# Designing a nanobody against the Arm DNA-binding domain-containing protein of Vibrio parahaemolyticus

Target sequence: MTITERALKSKNNFPTDKPHQDLADGGGLLARFYKSGKISFCYRFRWQGKQAILTIGTYPQVSLKEAREVHREAKKMLARENEHPLLCTMEQA

Starting nanobody, numbered sequentially along the chain: QVQLVESGGGLVQPGGSLRLSCAASGFTLRDYPSSWVRQAPGEGFEWVSSITSSGKTYDGDSAKGRFTTSRDDAKNTLYLQMSNLQPEDTGVYYCATVHRQSPLEFQLSWGQGTQVTVSS

Predicted starting complex, target first:
Amino acid sequence: MTITERALKSKNNFPTDKPHQDLADGGGLLARFYKSGKISFCYRFRWQGKQAILTIGTYPQVSLKEAREVHREAKKMLARENEHPLLCTMEQA
Amino acid sequence: QVQLVESGGGLVQPGGSLRLSCAASGFTLRDYPSSWVRQAPGEGFEWVSSITSSGKTYDGDSAKGRFTTSRDDAKNTLYLQMSNLQPEDTGVYYCATVHRQSPLEFQLSWGQGTQVTVSS
Repeated sequence: MTITERALKSKNNFPTDKPHQDLADGGGLLARFYKSGKISFCYRFRWQGKQAILTIGTYPQVSLKEAREVHREAKKMLARENEHPLLCTMEQA
Repeated sequence: QVQLVESGGGLVQPGGSLRLSCAASGFTLRDYPSSWVRQAPGEGFEWVSSITSSGKTYDGDSAKGRFTTSRDDAKNTLYLQMSNLQPEDTGVYYCATVHRQSPLEFQLSWGQGTQVTVSS
């Protein structure tokens, strides 16, 4: 795991010349550091042959521990094809 | 604008029952998948159950046989009927929905949670 509480508490962890910078935690989980100072946890995954992203929530309202737990559940459920309870969207039609 | 408000928690003795409600506003609940998730003191989140937009339900291991998830479309409300409650079921219960922001972008929304305490 590469995300740490120290990194989340540091506002200047990445260069500021981009709209955001991502810090990966593995398995598609990442922390997205916005130029505004906002930090969001996101899960990047493949869905129906394309790259998709689930925004889990914003630090610190959602803790690093909570984000990892949601990610773990999302990964387990995605492995059951597109009938994933947390990530199963409305029907494609 | 999107809001989820859980209610119905409380103190109950082992073996008891509770019905949790999650009132949704700002969106139509049946258009999105919804889940119940709980967090025990000092523990992580545990997925309890989910319901899809079509009404198909999925239960986590801890919920099988004891908890029933349902949705009342007319009231825009999600329910969790819990029976045979045990101290291990103590925690804060949240409802959560996954909203589609664009074809490949999704957003998880959470309620504030309702406390369930099971003690003798």

All structures and binding outcomes here come from computational prediction, not from measurement.

## 1. S53→L

Binder S53, in CDR2, has no lasting contact with the target. What does a leucine do there?

Result: The variant ranks higher and becomes the running best. Leucine finds no lasting partner either, and binder F106 loses touch with target T89, so the contacts leave the predicted gain unexplained.

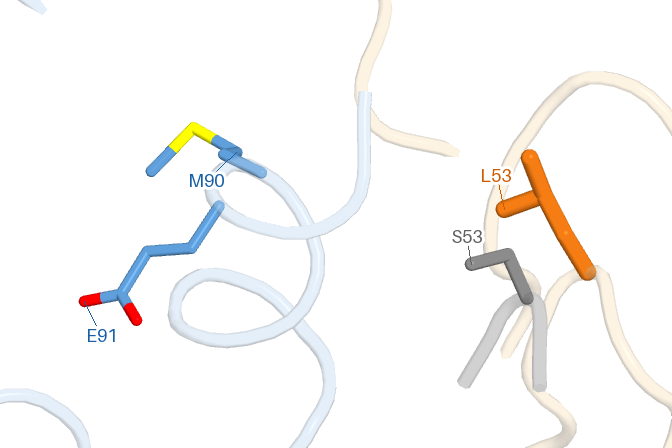
S53→L near target M90 and E91, with the old side chain gray, the new one orange and target residues blue. Only one of the repeated predictions is pictured each time, with dashes for its possible hydrogen bonds; a bond that most other predictions lack is treated as absent in the text.

## 2. F106→H

In CDR3, binder F106 lies against target W47, L54 and M90, and its backbone hydrogen-bonds to the target strand at I53 and T55. How does histidine compare?

Result: The predicted loss is large, and F106 stays. No reliable binding pose emerges. A smaller, more polar ring is probably a poor match for these hydrophobic neighbors.

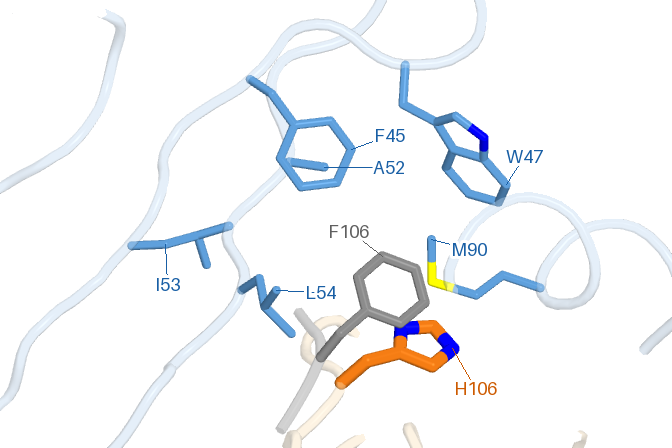
F106→H overlaid on the earlier pose, with target F45, W47, L54 and M90.

## 3. T52→Q

Binder T52, in CDR2, makes no consistent target contact. What happens with the longer glutamine?

Result: Predicted affinity is higher, and Q52 joins the running best. It hydrogen-bonds to the backbone of target E83 and touches C88, while binder R100 gains a hydrogen bond to the backbone of target T89. The extra length likely brings a polar group within reach of the target.

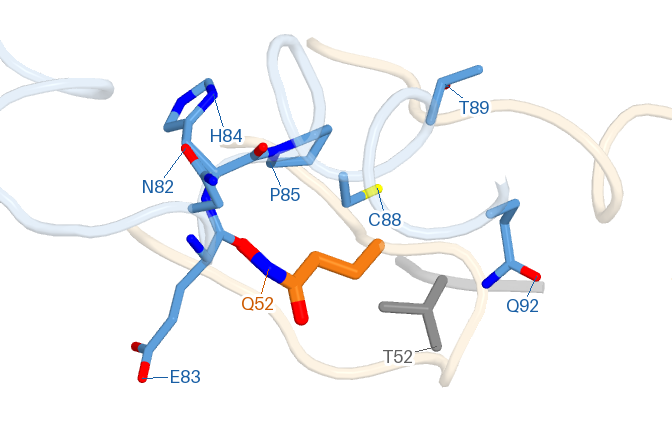
T52→Q with target E83, H84, P85 and C88.

## 4. L104→F

Binder L104, in CDR3, rests on target K50 and A52 and pairs its backbone with I53. Does an aromatic ring change things?

Result: Computed binding is about level, so leucine stays. Phenylalanine keeps those contacts and adds target W47. Binder F106 gains target F45 and W47 but loses M90, and binder R100 loses its bond to target T89, so the changes may cancel.

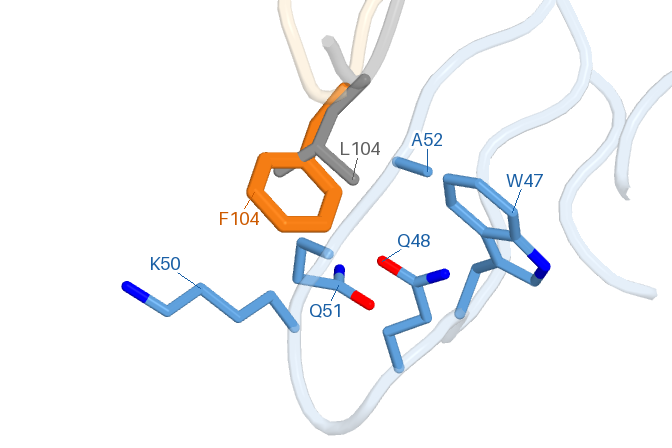
L104→F with target W47, K50 and A52.

## 5. S34→G

Binder S34, in CDR1, does not regularly touch the target. What follows from removing its side chain?

Result: The variant is a poorer predicted binder and is dropped. Glycine makes no contact either. Elsewhere, binder Q39 and Q52 gain hydrogen bonds and R100 loses one, which gives no clear explanation. Glycine may loosen the nanobody's own structure.

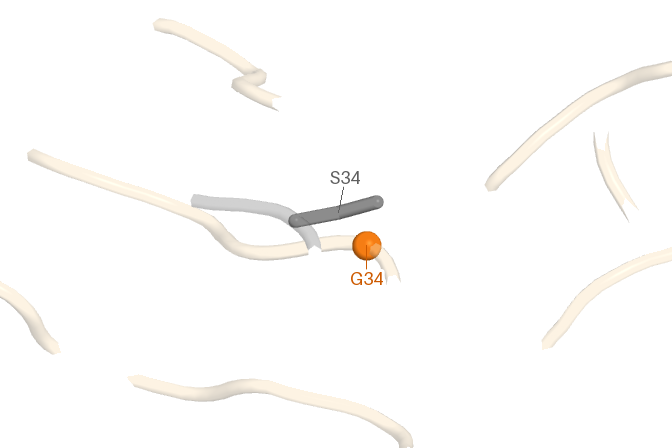
S34→G, with no target residue close enough to draw.

## 6. S50→Q

Binder S50, in CDR2, sits against target P85. How does glutamine fare here?

Result: The ranking is essentially unchanged, and serine is kept. Glutamine reaches target M77 and hydrogen-bonds to R80, but binder P33 loses target C88 and T89. This looks like one set of contacts traded for another.

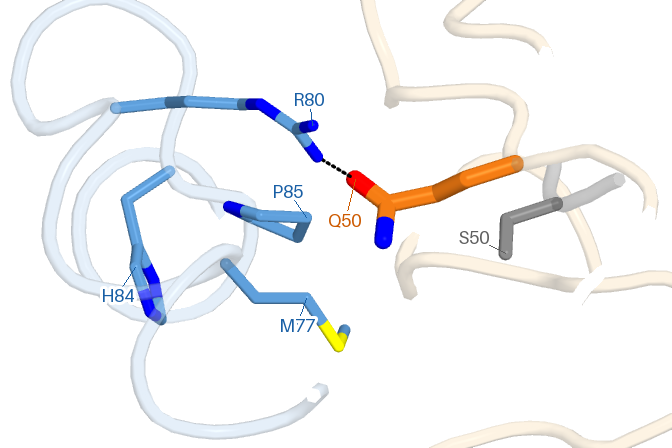
S50→Q with target M77, R80 and P85.

## 7. V98→I

Binder V98, in CDR3, touches L86 in a target loop. What does one more carbon do?

Result: Computed binding goes up, and I98 is carried forward. The pose shifts, with isoleucine meeting A74, M77 and L78 on a target helix. Binder P33 moves from target C88 and T89 to E81, binder S35 reaches M77, and binder Q52 bonds to the backbone of R80. The larger hydrophobic side chain plausibly seats the nanobody against this nonpolar helix face.

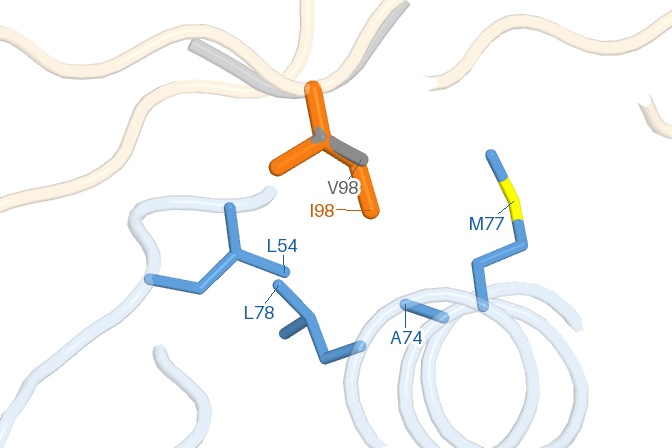
V98→I, the old binder overlaid on the new pose, with target L54, A74, M77 and L78.

## 8. Q52→Y

Binder Q52 now contacts target R80 and E81 and hydrogen-bonds to the backbone of R80. What is the effect of tyrosine?

Result: Predicted affinity is lower, so Q52 remains. Tyrosine touches target M77, R80 and E81 and also hydrogen-bonds to R80, but binder S35 loses M77. The position may favor a long, flexible side chain over either short threonine or a rigid ring.

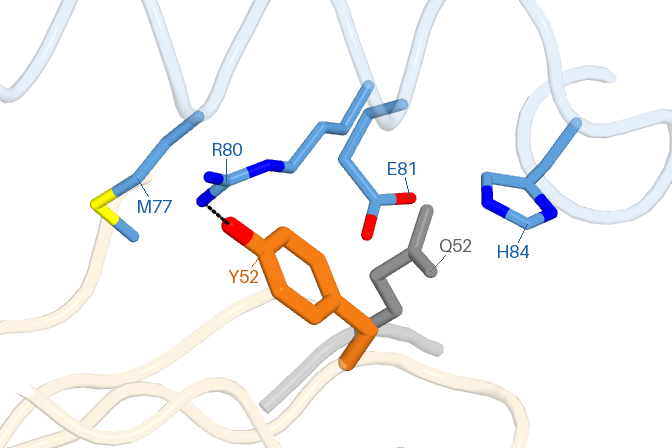
Q52→Y with target M77, R80 and E81.

## 9. Q107→R

Binder Q107, in CDR3, only grazes target L54 and T55. Does a positive charge matter here?

Result: There is no clear predicted change, and glutamine stays. Arginine brushes the same residues just as lightly, so this side chain probably contributes little.

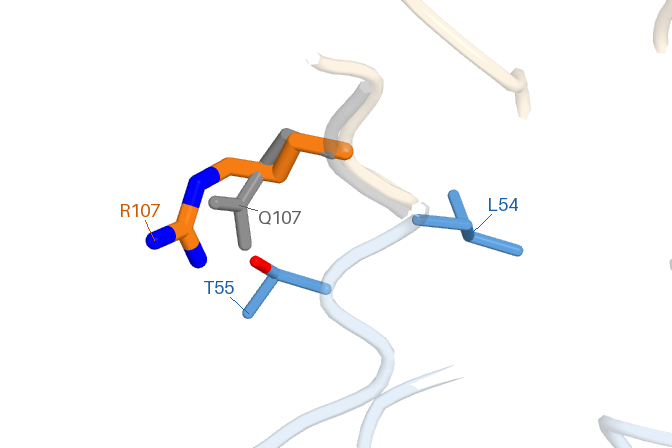
Q107→R with target L54 and T55.

## 10. L108→R

Binder L108, in CDR3, leans on target V70 and shares a backbone hydrogen bond with T55. What does arginine do in its place?

Result: The variant ranks far lower and is discarded. The prediction no longer settles on a trustworthy pose. A likely cause is the cost of burying a charge where leucine covers a hydrophobic surface.

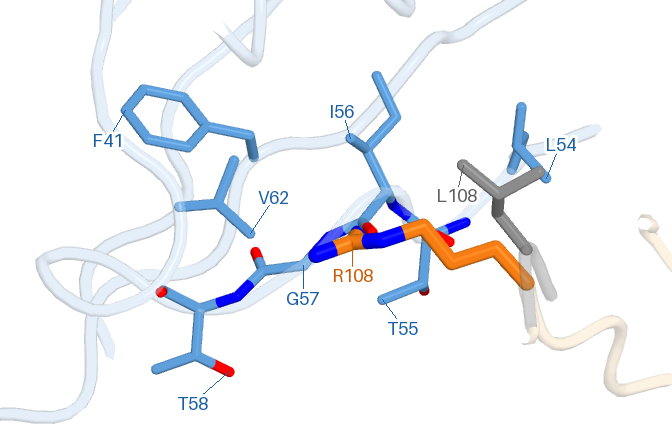
L108→R overlaid on the earlier pose, with target L54, T55, I56 and V62.

## 11. S35→M, S54→R and L104→F

Binder S35 in CDR1 touches target M77, and binder S54 in CDR2 just brushes target L87. Binder L104 still meets target K50, A52 and the I53 backbone. How do these substitutions fare together?

Result: They bring a predicted gain, and all three enter the running best. M35 keeps the contact with target M77, R54 lies against target H84 and L86, and F104 adds target W47. Broader coverage of the helix, loop and strand may be the reason. No single substitution can take the credit, and L104→F alone was neutral in an earlier design.

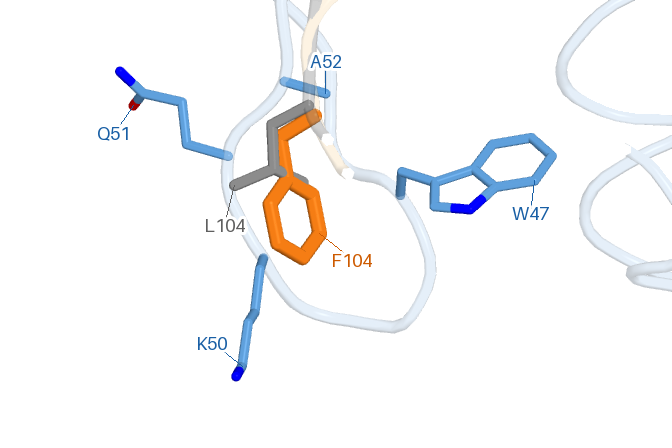
L104→F with target W47, K50, Q51 and A52.

## 12. P33→F, M35→N and R100→S

In CDR1, binder P33 contacts target M77, E81 and L87, and binder M35 contacts M77. Binder R100, in CDR3, spans target W47 and L87 to T89, hydrogen-bonding to the backbone at L87 and M90. What happens when all three change?

Result: Computed binding goes down sharply, and none is kept. The pose moves: F33 touches only target L78, N35 stays on M77, and S100 scarcely reaches E91. Losing arginine's network is a plausible cause, but it cannot be separated from the CDR1 changes.

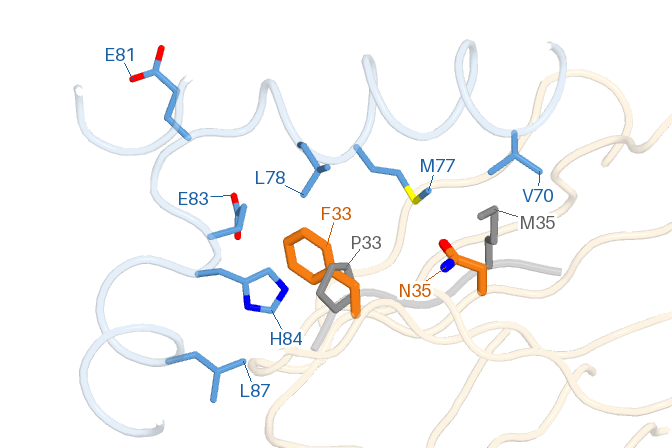
P33→F and M35→N with target M77, L78, E81 and L87.

## 13. S50→N, Y58→R and E105→Y

Binder S50 and Y58, on the CDR2 side, touch target M77 and R80 respectively. Binder E105, in CDR3, skims target I53. How does this combination compare?

Result: It ranks lower, leaving the running best as it is. N50 keeps target M77, and Y105 settles against I53. R58 forms a salt bridge with target E73 but sits near the positive K76, and binder Q52 loses its hydrogen bond to target E81. Repulsion and the lost bond may outweigh the salt bridge, though no substitution is isolated.

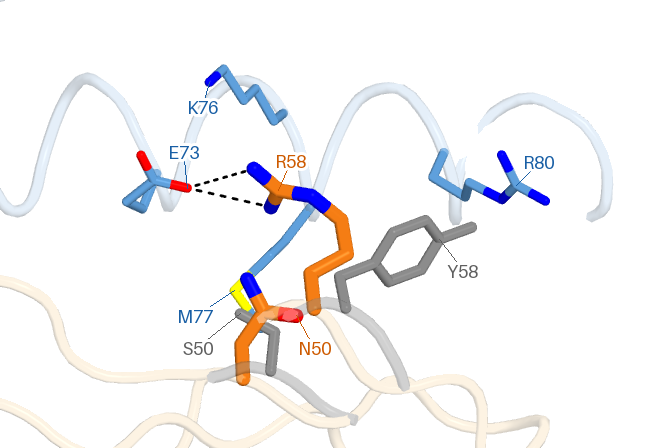
S50→N and Y58→R with target E73, K76, M77 and R80.

## 14. F104→Y

Binder F104 contacts target W47, K50 and A52, with its backbone bonded to I53. Does adding a hydroxyl make a difference?

Result: Predicted affinity holds about steady, and F104 is retained. Tyrosine makes the same contacts, and its hydroxyl apparently finds no partner on the target.

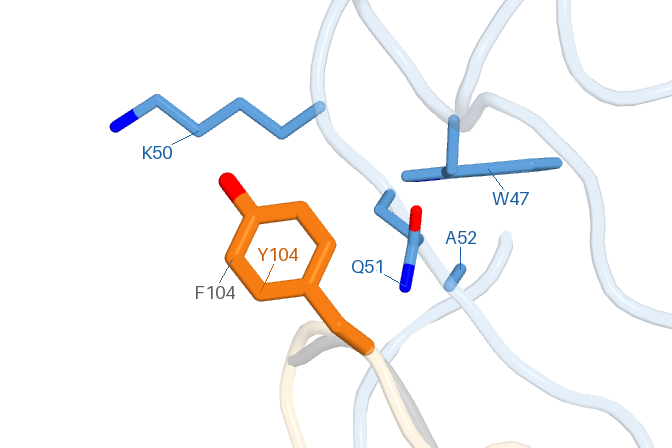
F104→Y with target W47, K50 and A52.

## 15. Y58→W, Q101→I and E105→W

Binder Y58 rests on target R80. In CDR3, binder Q101 lightly touches target T89 to E91, and binder E105 grazes target I53. What do more hydrophobic residues do at these sites?

Result: The variant is a much poorer predicted binder and is set aside. W58 keeps target R80, W105 meets I53, and I101 has no lasting contact. The pose shifts, costing binder Y32 its contact with target L87, and binder S50 its contact and Q52 its hydrogen bond with target M77. The added bulk may disturb the fit, but which substitution is responsible is unknown.

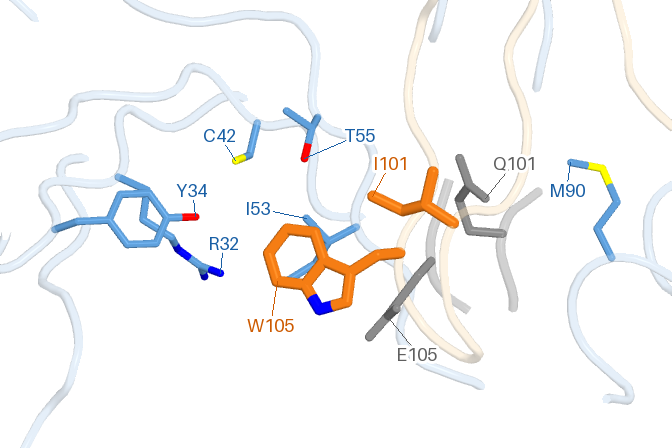
E105→W and Q101→I with target I53, T55 and M90.

## 16. F104→W

Binder F104 still lies against target W47, K50 and A52 and pairs with the I53 backbone. How does tryptophan's larger ring compare?

Result: The variant ranks about the same, so F104 stays. Tryptophan swaps target W47 for Q51, and binder R54 gains a salt bridge to target E81 and a hydrogen bond to the H84 backbone. Leucine and all three aromatic residues keep the I53 backbone pairing, which may matter more than the side chain.

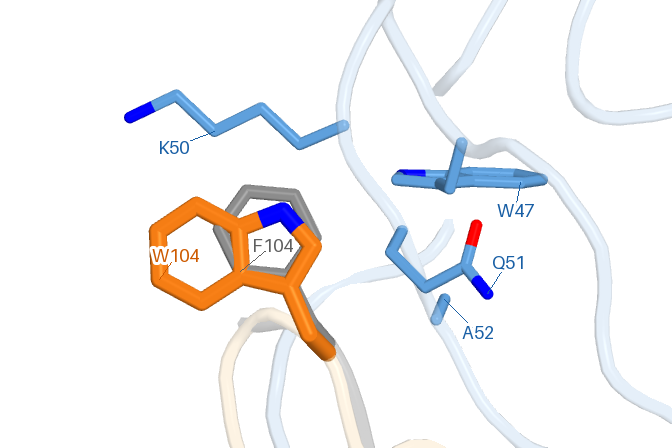
F104→W with target W47, K50, Q51 and A52.

## The final design

The overall best is variant 11, carrying S35→M, T52→Q, S53→L, S54→R, V98→I and L104→F. It ranks far higher than the start, and its interface is predicted with confidence.

Final sequence: QVQLVESGGGLVQPGGSLRLSCAASGFTLRDYPSMWVRQAPGEGFEWVSSIQLRGKTYDGDSAKGRFTTSRDDAKNTLYLQMSNLQPEDTGVYYCATIHRQSPFEFQLSWGQGTQVTVSS

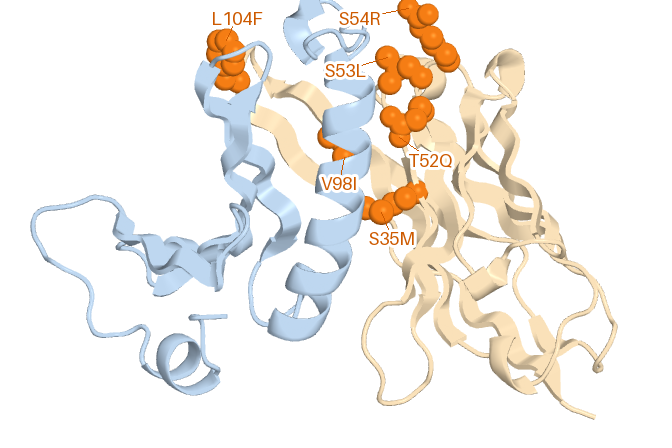
The final complex, with the target pale blue, the binder pale orange and the side chains that differ from the start as orange spheres.

## What this target wants from a binder

The predictions favor a CDR3 that pairs its backbone with the target strand at I53 and T55, through binder positions 104, 106 and 108. Phenylalanine at 106 fits among target F45, W47, A52, L54, L78 and L87, and leucine at 108 covers target L54 and I56. Position 104 accepts leucine or an aromatic ring, and 107 accepts glutamine or arginine.

On the target helix, they favor isoleucine at binder 98 against A74, M77 and L78, and glutamine at binder 52 beside R80 and E81. The best model also sets binder M35 on target M77, and binder L53, R54 and R100 along the target loop from H84 to T89. Of these, only L53 is supported by a variant of its own.

The predictions argue against histidine at binder 106, arginine at 108, tyrosine at 52 and glycine at 34. Combinations that replace P33, M35 and R100, or both Y58 and E105, also rank lower. An added hydrogen bond or salt bridge does not by itself assure a predicted gain.